# An antibody Fv against a DUF1987 protein

The starting design was an antibody Fv that sat across a helix and the neighbouring strand and loops of its target, a DUF1987 domain-containing protein from a Bacteroidota bacterium. Every structure and binding outcome described here was computed, not measured.

Target sequence: MDVLRFDATEDLPYVMFDNSKGVFEIAKRSLPENAILFYEPLIEHVTEYLRTPKEETNVILHFDYISTSSTKQVMKMIMQFDELSKTKKVNLNWNYDIGDTDMLQTGSRLEKLTGMKFLFNEVRS

Starting design: VH: DVKLQESGGGLVQPGGSLKLSCAASGFTISKKMMSWVRQTPEKRLEWVAYIAPDDDETYYPDTVKGRFTISRDNAKNTLYLQMNSLKEDTAMYYCARLKVLSSGSLGMDVWGAGTTVTVSS VL: DIQMTQSPSSLSASLGGKVTITCKASQDIYKQLAWYQHKPGKGPRLLIHYASTLHPGIPSRFSGSGSGRDYSFSISNLEPEDIATYYCLQVLDSLTFGGGTKLEIK

Here is the predicted structure of the unmutated complex.
Amino acid sequence: MDVLRFDATEDLPYVMFDNSKGVFEIAKRSLPENAILFYEPLIEHVTEYLRTPKEETNVILHFDYISTSSTKQVMKMIMQFDELSKTKKVNLNWNYDIGDTDMLQTGSRLEKLTGMKFLFNEVRS
Amino acid sequence: DVKLQESGGGLVQPGGSLKLSCAASGFTISKKMMSWVRQTPEKRLEWVAYIAPDDDETYYPDTVKGRFTISRDNAKNTLYLQMNSLKEDTAMYYCARLKVLSSGSLGMDVWGAGTTVTVSS
Amino acid sequence: DIQMTQSPSSLSASLGGKVTITCKASQDIYKQLAWYQHKPGKGPRLLIHYASTLHPGIPSRFSGSGSGRDYSFSISNLEPEDIATYYCLQVLDSLTFGGGTKLEIK
């Protein structure tokens, strides 16, 4: 299946993974009851994409809030895209709302921990 | 011929312990998503344990957290469930392979036939 | 805490007939729902995933549908082998089974 889509709820993020376009978006709040199982299909969707990736891949991460357990899972996906970036063009966008210095700081820590280059974008909500 | 077979069930007193085994054949459990599910006497199915494919992280529902431990021995191709401080845990216990299916949705596509655990005072 | 309400808890139907079982989720689950058949002495059998996708090897007389919170599972042309208990499973966040439906054929 080339497209995986969840609309956001109060506790679960918006997800739009489109392997045919090389676009991967997660947004809003990530507070799943079981982050390991929630993110496993997303991680596997990326794994399948990496078998025949596009020349350019666009990743958009735009959290209002992200739990510690979700951060660990998102970091696994970031490292998958970092590995891809060694052979293909990958734009990893860390989008944060105007004034959300905590989310900017979270993105900066993940960039450092993964070694992946992020594009930091301040957006109006 | 992908198969799972549980063993190690039996009668145990409240507060006791039991270790279940699940032998896999036709596939290797190494780096697979594996789980345990139980069917209560009321015929309800409850997920009770999960082991992740990469770093063997484990997850449990609150009903068994701290009492049950899932583990695997890749050399024996065998999954385990250590159950301690048994109480309202009478059930048929199944091991299952958890997989992201072709639709992109999770599912348990391979199940064993089960082993019965009875907690009786 | 996604909860699944499955109904009915039991039903009887005639051979060759059709039955429908429903599951309602406490929130949208975006078709992240599977249907299982369980017979005594055997492990559960995956029938349907992603609300409506037939698992390989499952007869087309089994079907599923739904979206949002409301999901249905149907068996047409009932056969004696369909005597079983049926469960839905939500797989969006954690794993939660419906209460089950025992099917009898008369």

Heavy- and light-chain residues carry the prefixes H: and L:, and target residues have none. Numbering is sequential along each chain.

The heavy chain covered the target's helical residues from Ile36 to Glu44 and formed salt bridges with Lys72 and Lys76. The light chain lay against the nonpolar Phe6, Leu12 and Phe38 and the loop from Pro32 to Asn34. Each mutant was made from, and compared with, the baseline, meaning the best design so far.

## CDR-H3 and CDR-L3

Changing H:serine 103 to arginine left predicted affinity about the same. The serine had only grazed Met1, whereas the arginine formed a salt bridge with Asp2, and L:Tyr50 lost its contact with Met1. A charge pair at the target's probably mobile terminus seemed to be worth little.

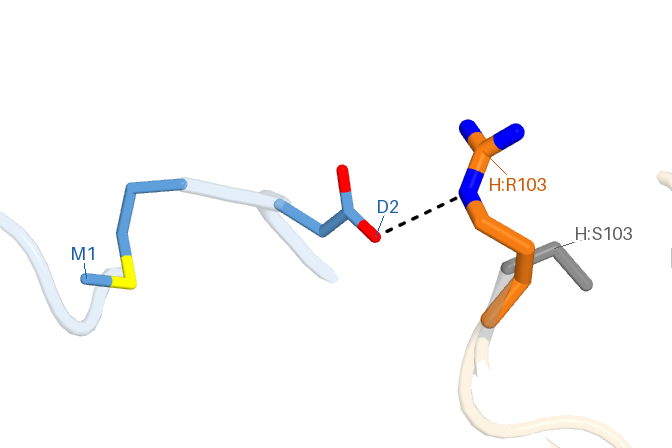
H:serine 103 to arginine, with the old side chain gray, the new one orange and target Met1 and Asp2 blue. Here and below, any dashes link polar atoms that lie close in one sampled model; the text goes by what most predictions agree on, which may be fewer bonds.

Changing H:leucine 98 to arginine brought a large predicted loss. The leucine had scarcely reached Leu37, while the arginine rested against it and paired with Glu40. Burying a bulky, charged group there may have cost more than the salt bridge returned.

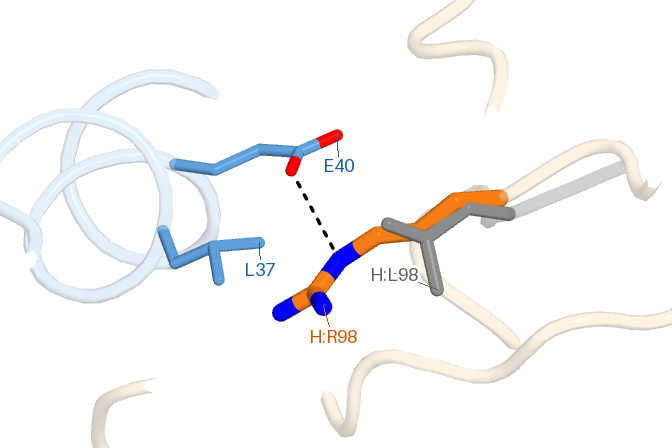
H:leucine 98 to arginine, beside target Leu37 and Glu40.

Together, H:leucine 98 to alanine and L:leucine 92 to valine were predicted to weaken binding. The alanine made no lasting contact, and the valine kept Phe38 but no longer reached Phe6 or Leu12. Both changes removed nonpolar surface, and either could have been responsible.

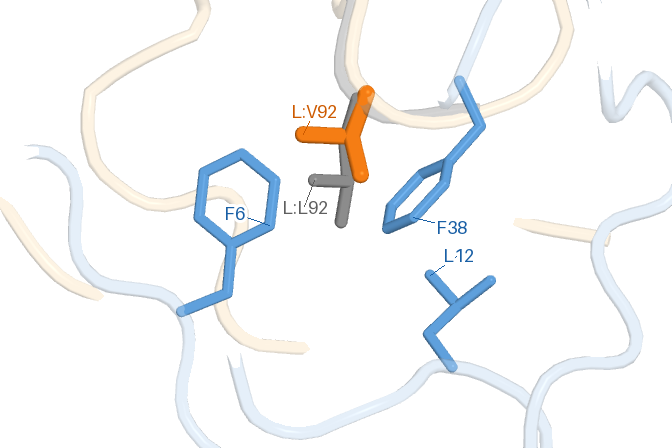
L:leucine 92 to valine, with target Phe6, Leu12 and Phe38.

Changing L:serine 94 to alanine made little predicted difference. The serine had brushed Glu33, Asn34 and Leu37, and the alanine still skimmed the latter two, suggesting that the hydroxyl contributed little in this baseline.

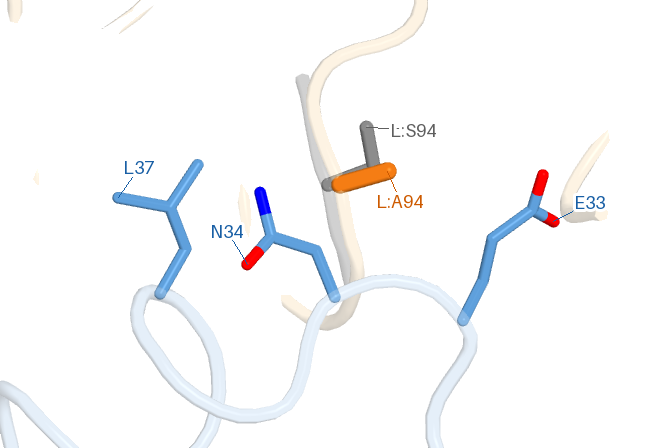
L:serine 94 to alanine, near target Glu33, Asn34 and Leu37.

With H:serine 103 to phenylalanine and L:aspartate 93 to tyrosine, predicted affinity decreased sharply. The phenylalanine settled against Met1. The tyrosine gained Phe38 but gave up the aspartate's contact with Pro32 and its hydrogen bonds to the backbone of Glu33 and Asn34. Losing those bonds was a plausible cause, although the changes were not separated.

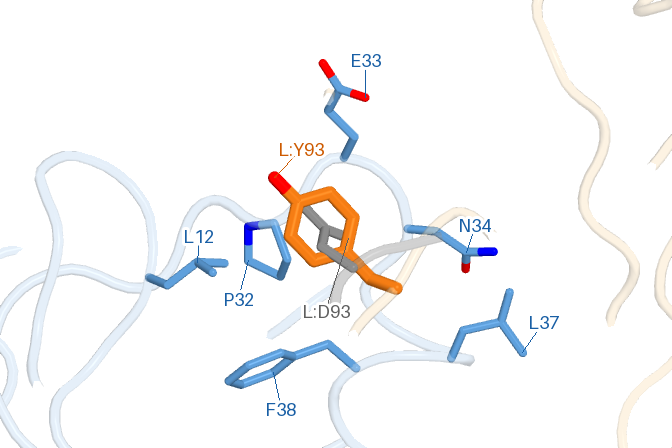
L:aspartate 93 to tyrosine, among target Leu12, Pro32, Glu33, Asn34 and Phe38.

Changing H:valine 100 to tyrosine was expected to hurt binding. Both side chains lay against Pro41 and Glu44, so the contacts did not explain the loss. The ring may have been too bulky for this helical surface.

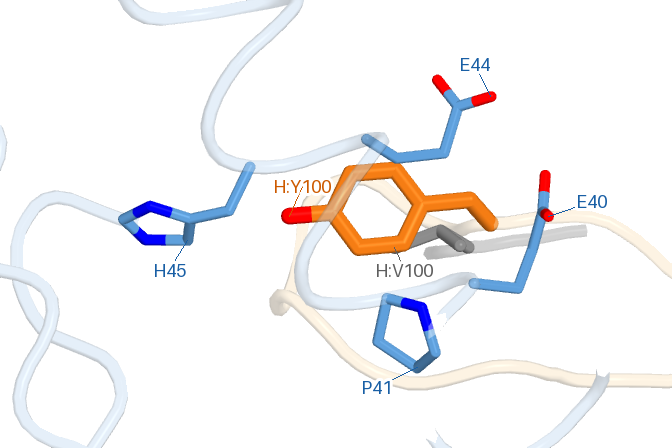
H:valine 100 to tyrosine, with target Glu40, Pro41, Glu44 and His45.

Changing H:valine 100 to threonine lowered predicted affinity. Threonine resembles valine in shape but replaces a methyl group with a hydroxyl, and it kept Glu44 while losing Pro41. Taken with the tyrosine result, this suggested a preference for a compact, nonpolar side chain. The starting design remained the baseline.

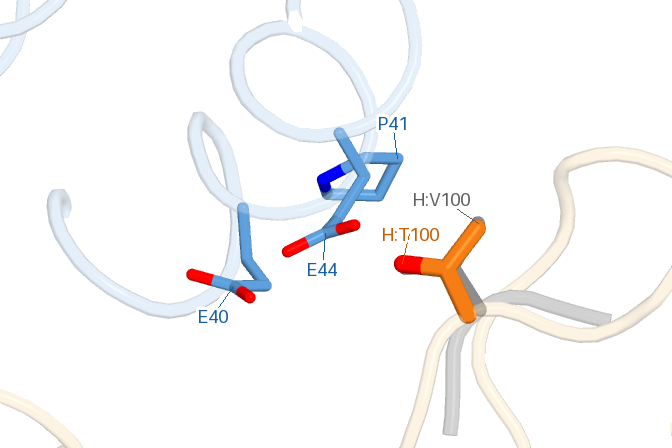
H:valine 100 to threonine, beside target Glu40, Pro41 and Glu44.

## The heavy-chain loops around the helix

Changing H:methionine 33 to isoleucine in CDR-H1 was predicted to strengthen binding, and this mutant became the baseline. The isoleucine retained the methionine's contact with Glu40 and added Leu37. Nearby, H:Leu106 reached Glu40, and H:Tyr59 replaced H:Tyr50 and H:Glu57 against Ile36. The stiffer, branched side chain may have seated the helix more snugly.

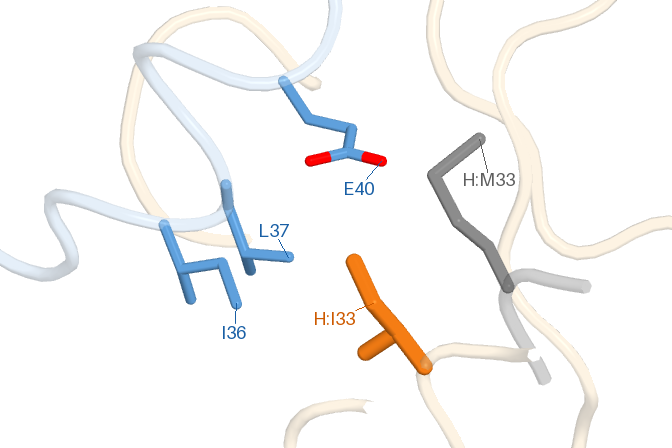
H:methionine 33 to isoleucine, with target Ile36, Leu37 and Glu40.

Changing H:tyrosine 50 to phenylalanine in CDR-H2 gave a predicted gain and was carried forward. The ring kept Asn34 and Leu37 and added Ile36, while H:Ile33 exchanged Leu37 for Ile36. Removing the hydroxyl probably suited these greasy helix residues, since a polar group is costly to withdraw from water.

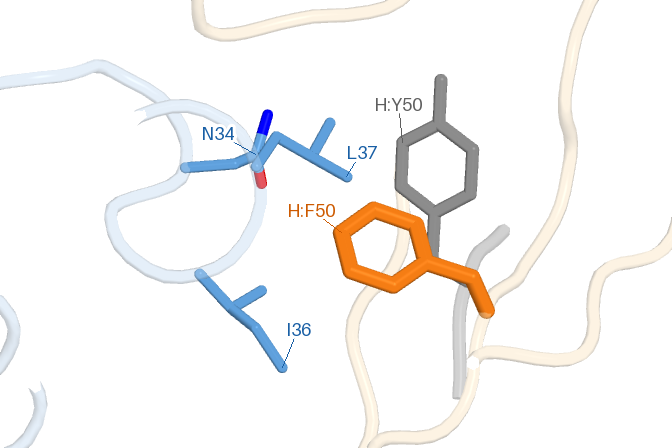
H:tyrosine 50 to phenylalanine, beside target Asn34, Ile36 and Leu37.

Changing H:serine 103 to asparagine in CDR-H3 left predicted affinity essentially unchanged, and the serine stayed. Each side chain only glanced off Met1, and a new salt bridge between H:Asp54 and Lys76 brought no evident benefit.

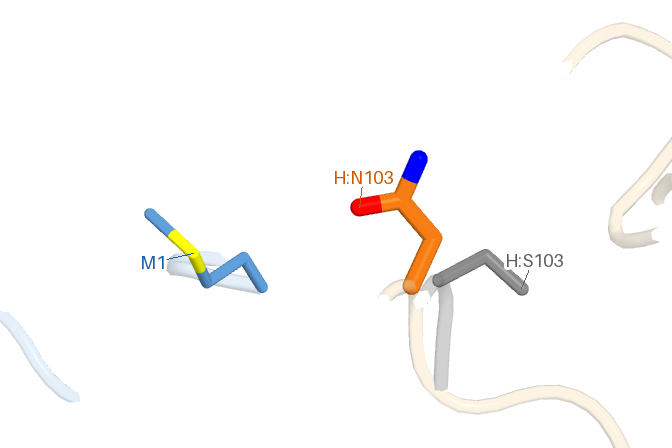
H:serine 103 to asparagine, near target Met1.

## The light-chain loops and CDR-H2

When H:aspartate 55 to glutamate was combined with L:tyrosine 30 to phenylalanine, predicted affinity increased, and both entered the baseline. In CDR-H2, the glutamate lost the aspartate's salt bridge to Lys72 and found no stable partner. In CDR-L1, the phenylalanine stayed against Phe6 and Asp7, gave up a hydrogen bond to the Asp7 backbone and gained Thr9. A closer nonpolar fit may have outweighed the lost polar bonds, but neither change could be credited alone.

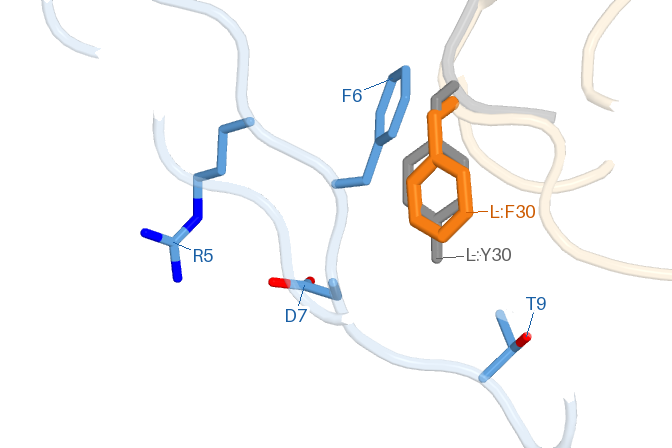
L:tyrosine 30 to phenylalanine, with target Arg5, Phe6, Asp7 and Thr9.

Changing L:aspartate 93 to phenylalanine was predicted to weaken binding. The new residue kept Leu12 and a hydrogen bond from its backbone to Asn34, but lost Pro32, Glu33 and Phe38, including the bond to the Glu33 backbone. Both aromatic replacements tried here removed that bond, suggesting that aspartate anchored the loop despite the nearby negative charge of Glu33.

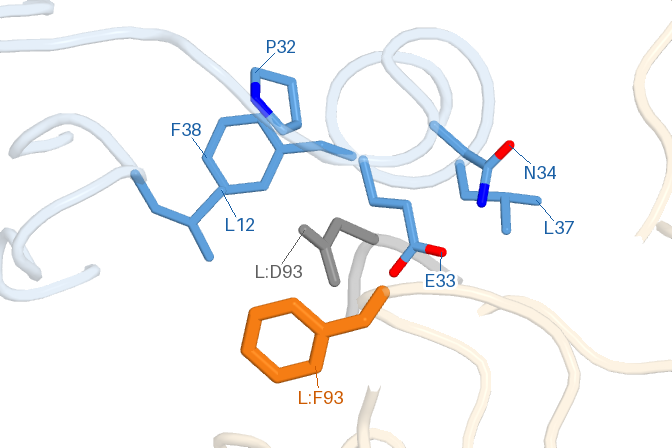
L:aspartate 93 to phenylalanine, among target Leu12, Pro32, Glu33, Asn34 and Phe38.

Changing H:phenylalanine 50 to leucine was expected neither to help nor to hurt, so the baseline stood. The leucine held Leu37 but let go of Asn34. Nonpolar character appeared to matter more here than an aromatic ring.

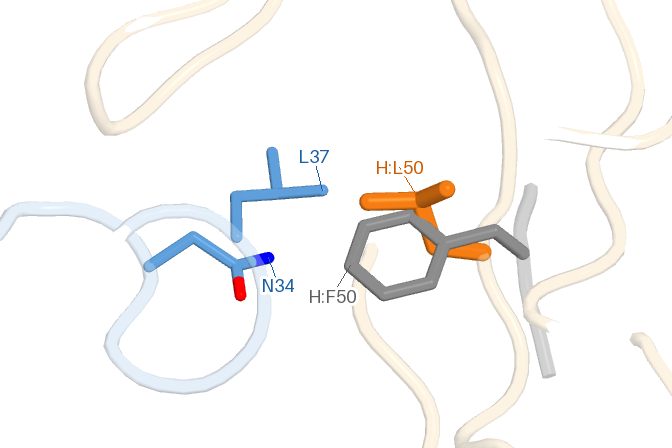
H:phenylalanine 50 to leucine, beside target Asn34 and Leu37.

The mutant pairing L:phenylalanine 30 to tryptophan with L:leucine 92 to histidine had about the same predicted affinity and was not kept. The tryptophan traded Thr9 for Arg5, while the histidine retained Phe6 and Leu12 but lost Phe38. Both changes may have been tolerated, or their effects may have cancelled.

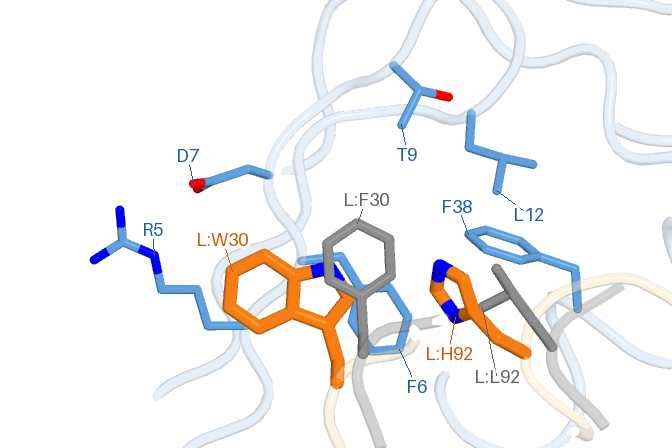
L:phenylalanine 30 to tryptophan and L:leucine 92 to histidine, with target Arg5, Phe6, Asp7, Thr9, Leu12 and Phe38.

Changing L:glutamine 27 to leucine in CDR-L1 was predicted to be neutral, leaving the baseline in place. The glutamine had made only fleeting contact with Leu12, and the leucine did not engage the target, as befitted a position at the rim.

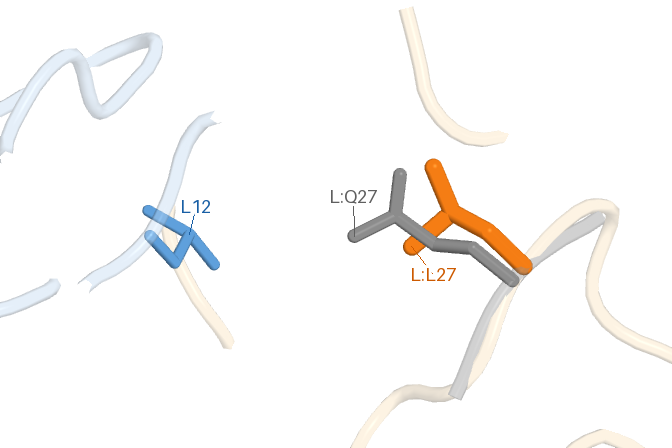
L:glutamine 27 to leucine, near target Leu12.

Combining H:tyrosine 59 to leucine with L:leucine 92 to proline gave a much lower predicted affinity. In CDR-H2, the new leucine preserved the tyrosine's contacts with Asn34 and Ile36. The proline lost Phe6 and Leu12 and merely skirted Leu37 and Phe38. Because proline also constrains the backbone, it was the likelier cause, though it was not tested alone.

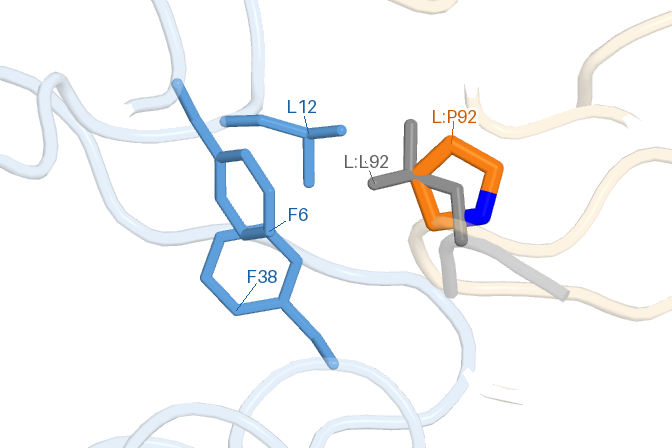
L:leucine 92 to proline, with target Phe6, Leu12 and Phe38.

Changing H:phenylalanine 50 to tyrosine and L:phenylalanine 30 to tyrosine produced a predicted loss. The restored tyrosines formed hydrogen bonds to Asn34 and the Asp7 backbone, respectively. However, L:Tyr30 lost Thr9, and L:Asp93 lost Phe38 and its backbone bond with Asn34. The new bonds apparently did not repay the cost of accommodating the hydroxyls, though each position's share was unresolved.

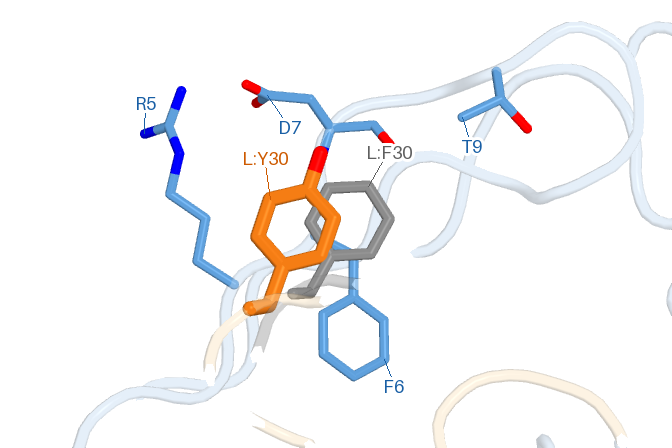
L:phenylalanine 30 to tyrosine, beside target Arg5, Phe6, Asp7 and Thr9.

## The whole interface

The best design overall carried H:Ile33, H:Phe50, H:Glu55 and L:Phe30. Its predicted affinity was far higher than that of the starting design, and its interface was modelled with confidence.

Final design: VH: DVKLQESGGGLVQPGGSLKLSCAASGFTISKKIMSWVRQTPEKRLEWVAFIAPDEDETYYPDTVKGRFTISRDNAKNTLYLQMNSLKEDTAMYYCARLKVLSSGSLGMDVWGAGTTVTVSS VL: DIQMTQSPSSLSASLGGKVTITCKASQDIFKQLAWYQHKPGKGPRLLIHYASTLHPGIPSRFSGSGSGRDYSFSISNLEPEDIATYYCLQVLDSLTFGGGTKLEIK

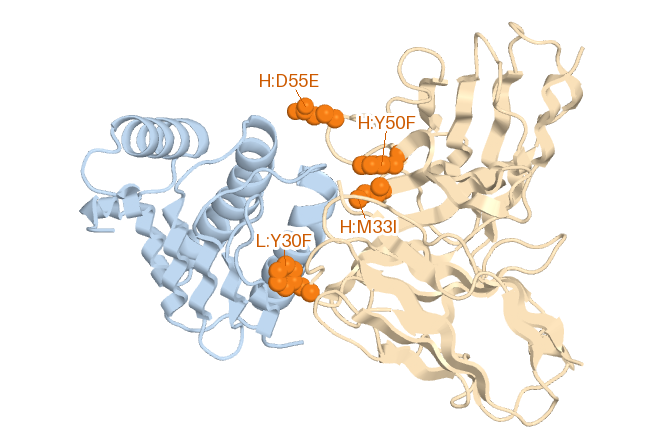
The final complex, with the target pale blue, the binder pale orange and the side chains that differ from the start as orange spheres.

Along the target's helix, the predictions favored nonpolar side chains of fitting size: isoleucine at H:33, phenylalanine or leucine at H:50, leucine at H:98 and valine at H:100. In the light chain, they favored aspartate at L:93 for bonding to the loop backbone. Evidence from paired changes also pointed to an aromatic ring without a hydroxyl at L:30, and to a side chain at L:92 long enough to reach toward Phe6 and Leu12. Single changes at H:103, L:27 and L:94 made little predicted difference.

The predictions argued against arginine at H:98, bulk or polarity at H:100, aromatic rings at L:93 and, less certainly, valine or proline at L:92. Overall, they favored a close nonpolar fit and a preserved backbone anchor over additional salt bridges or hydroxyl-mediated hydrogen bonds.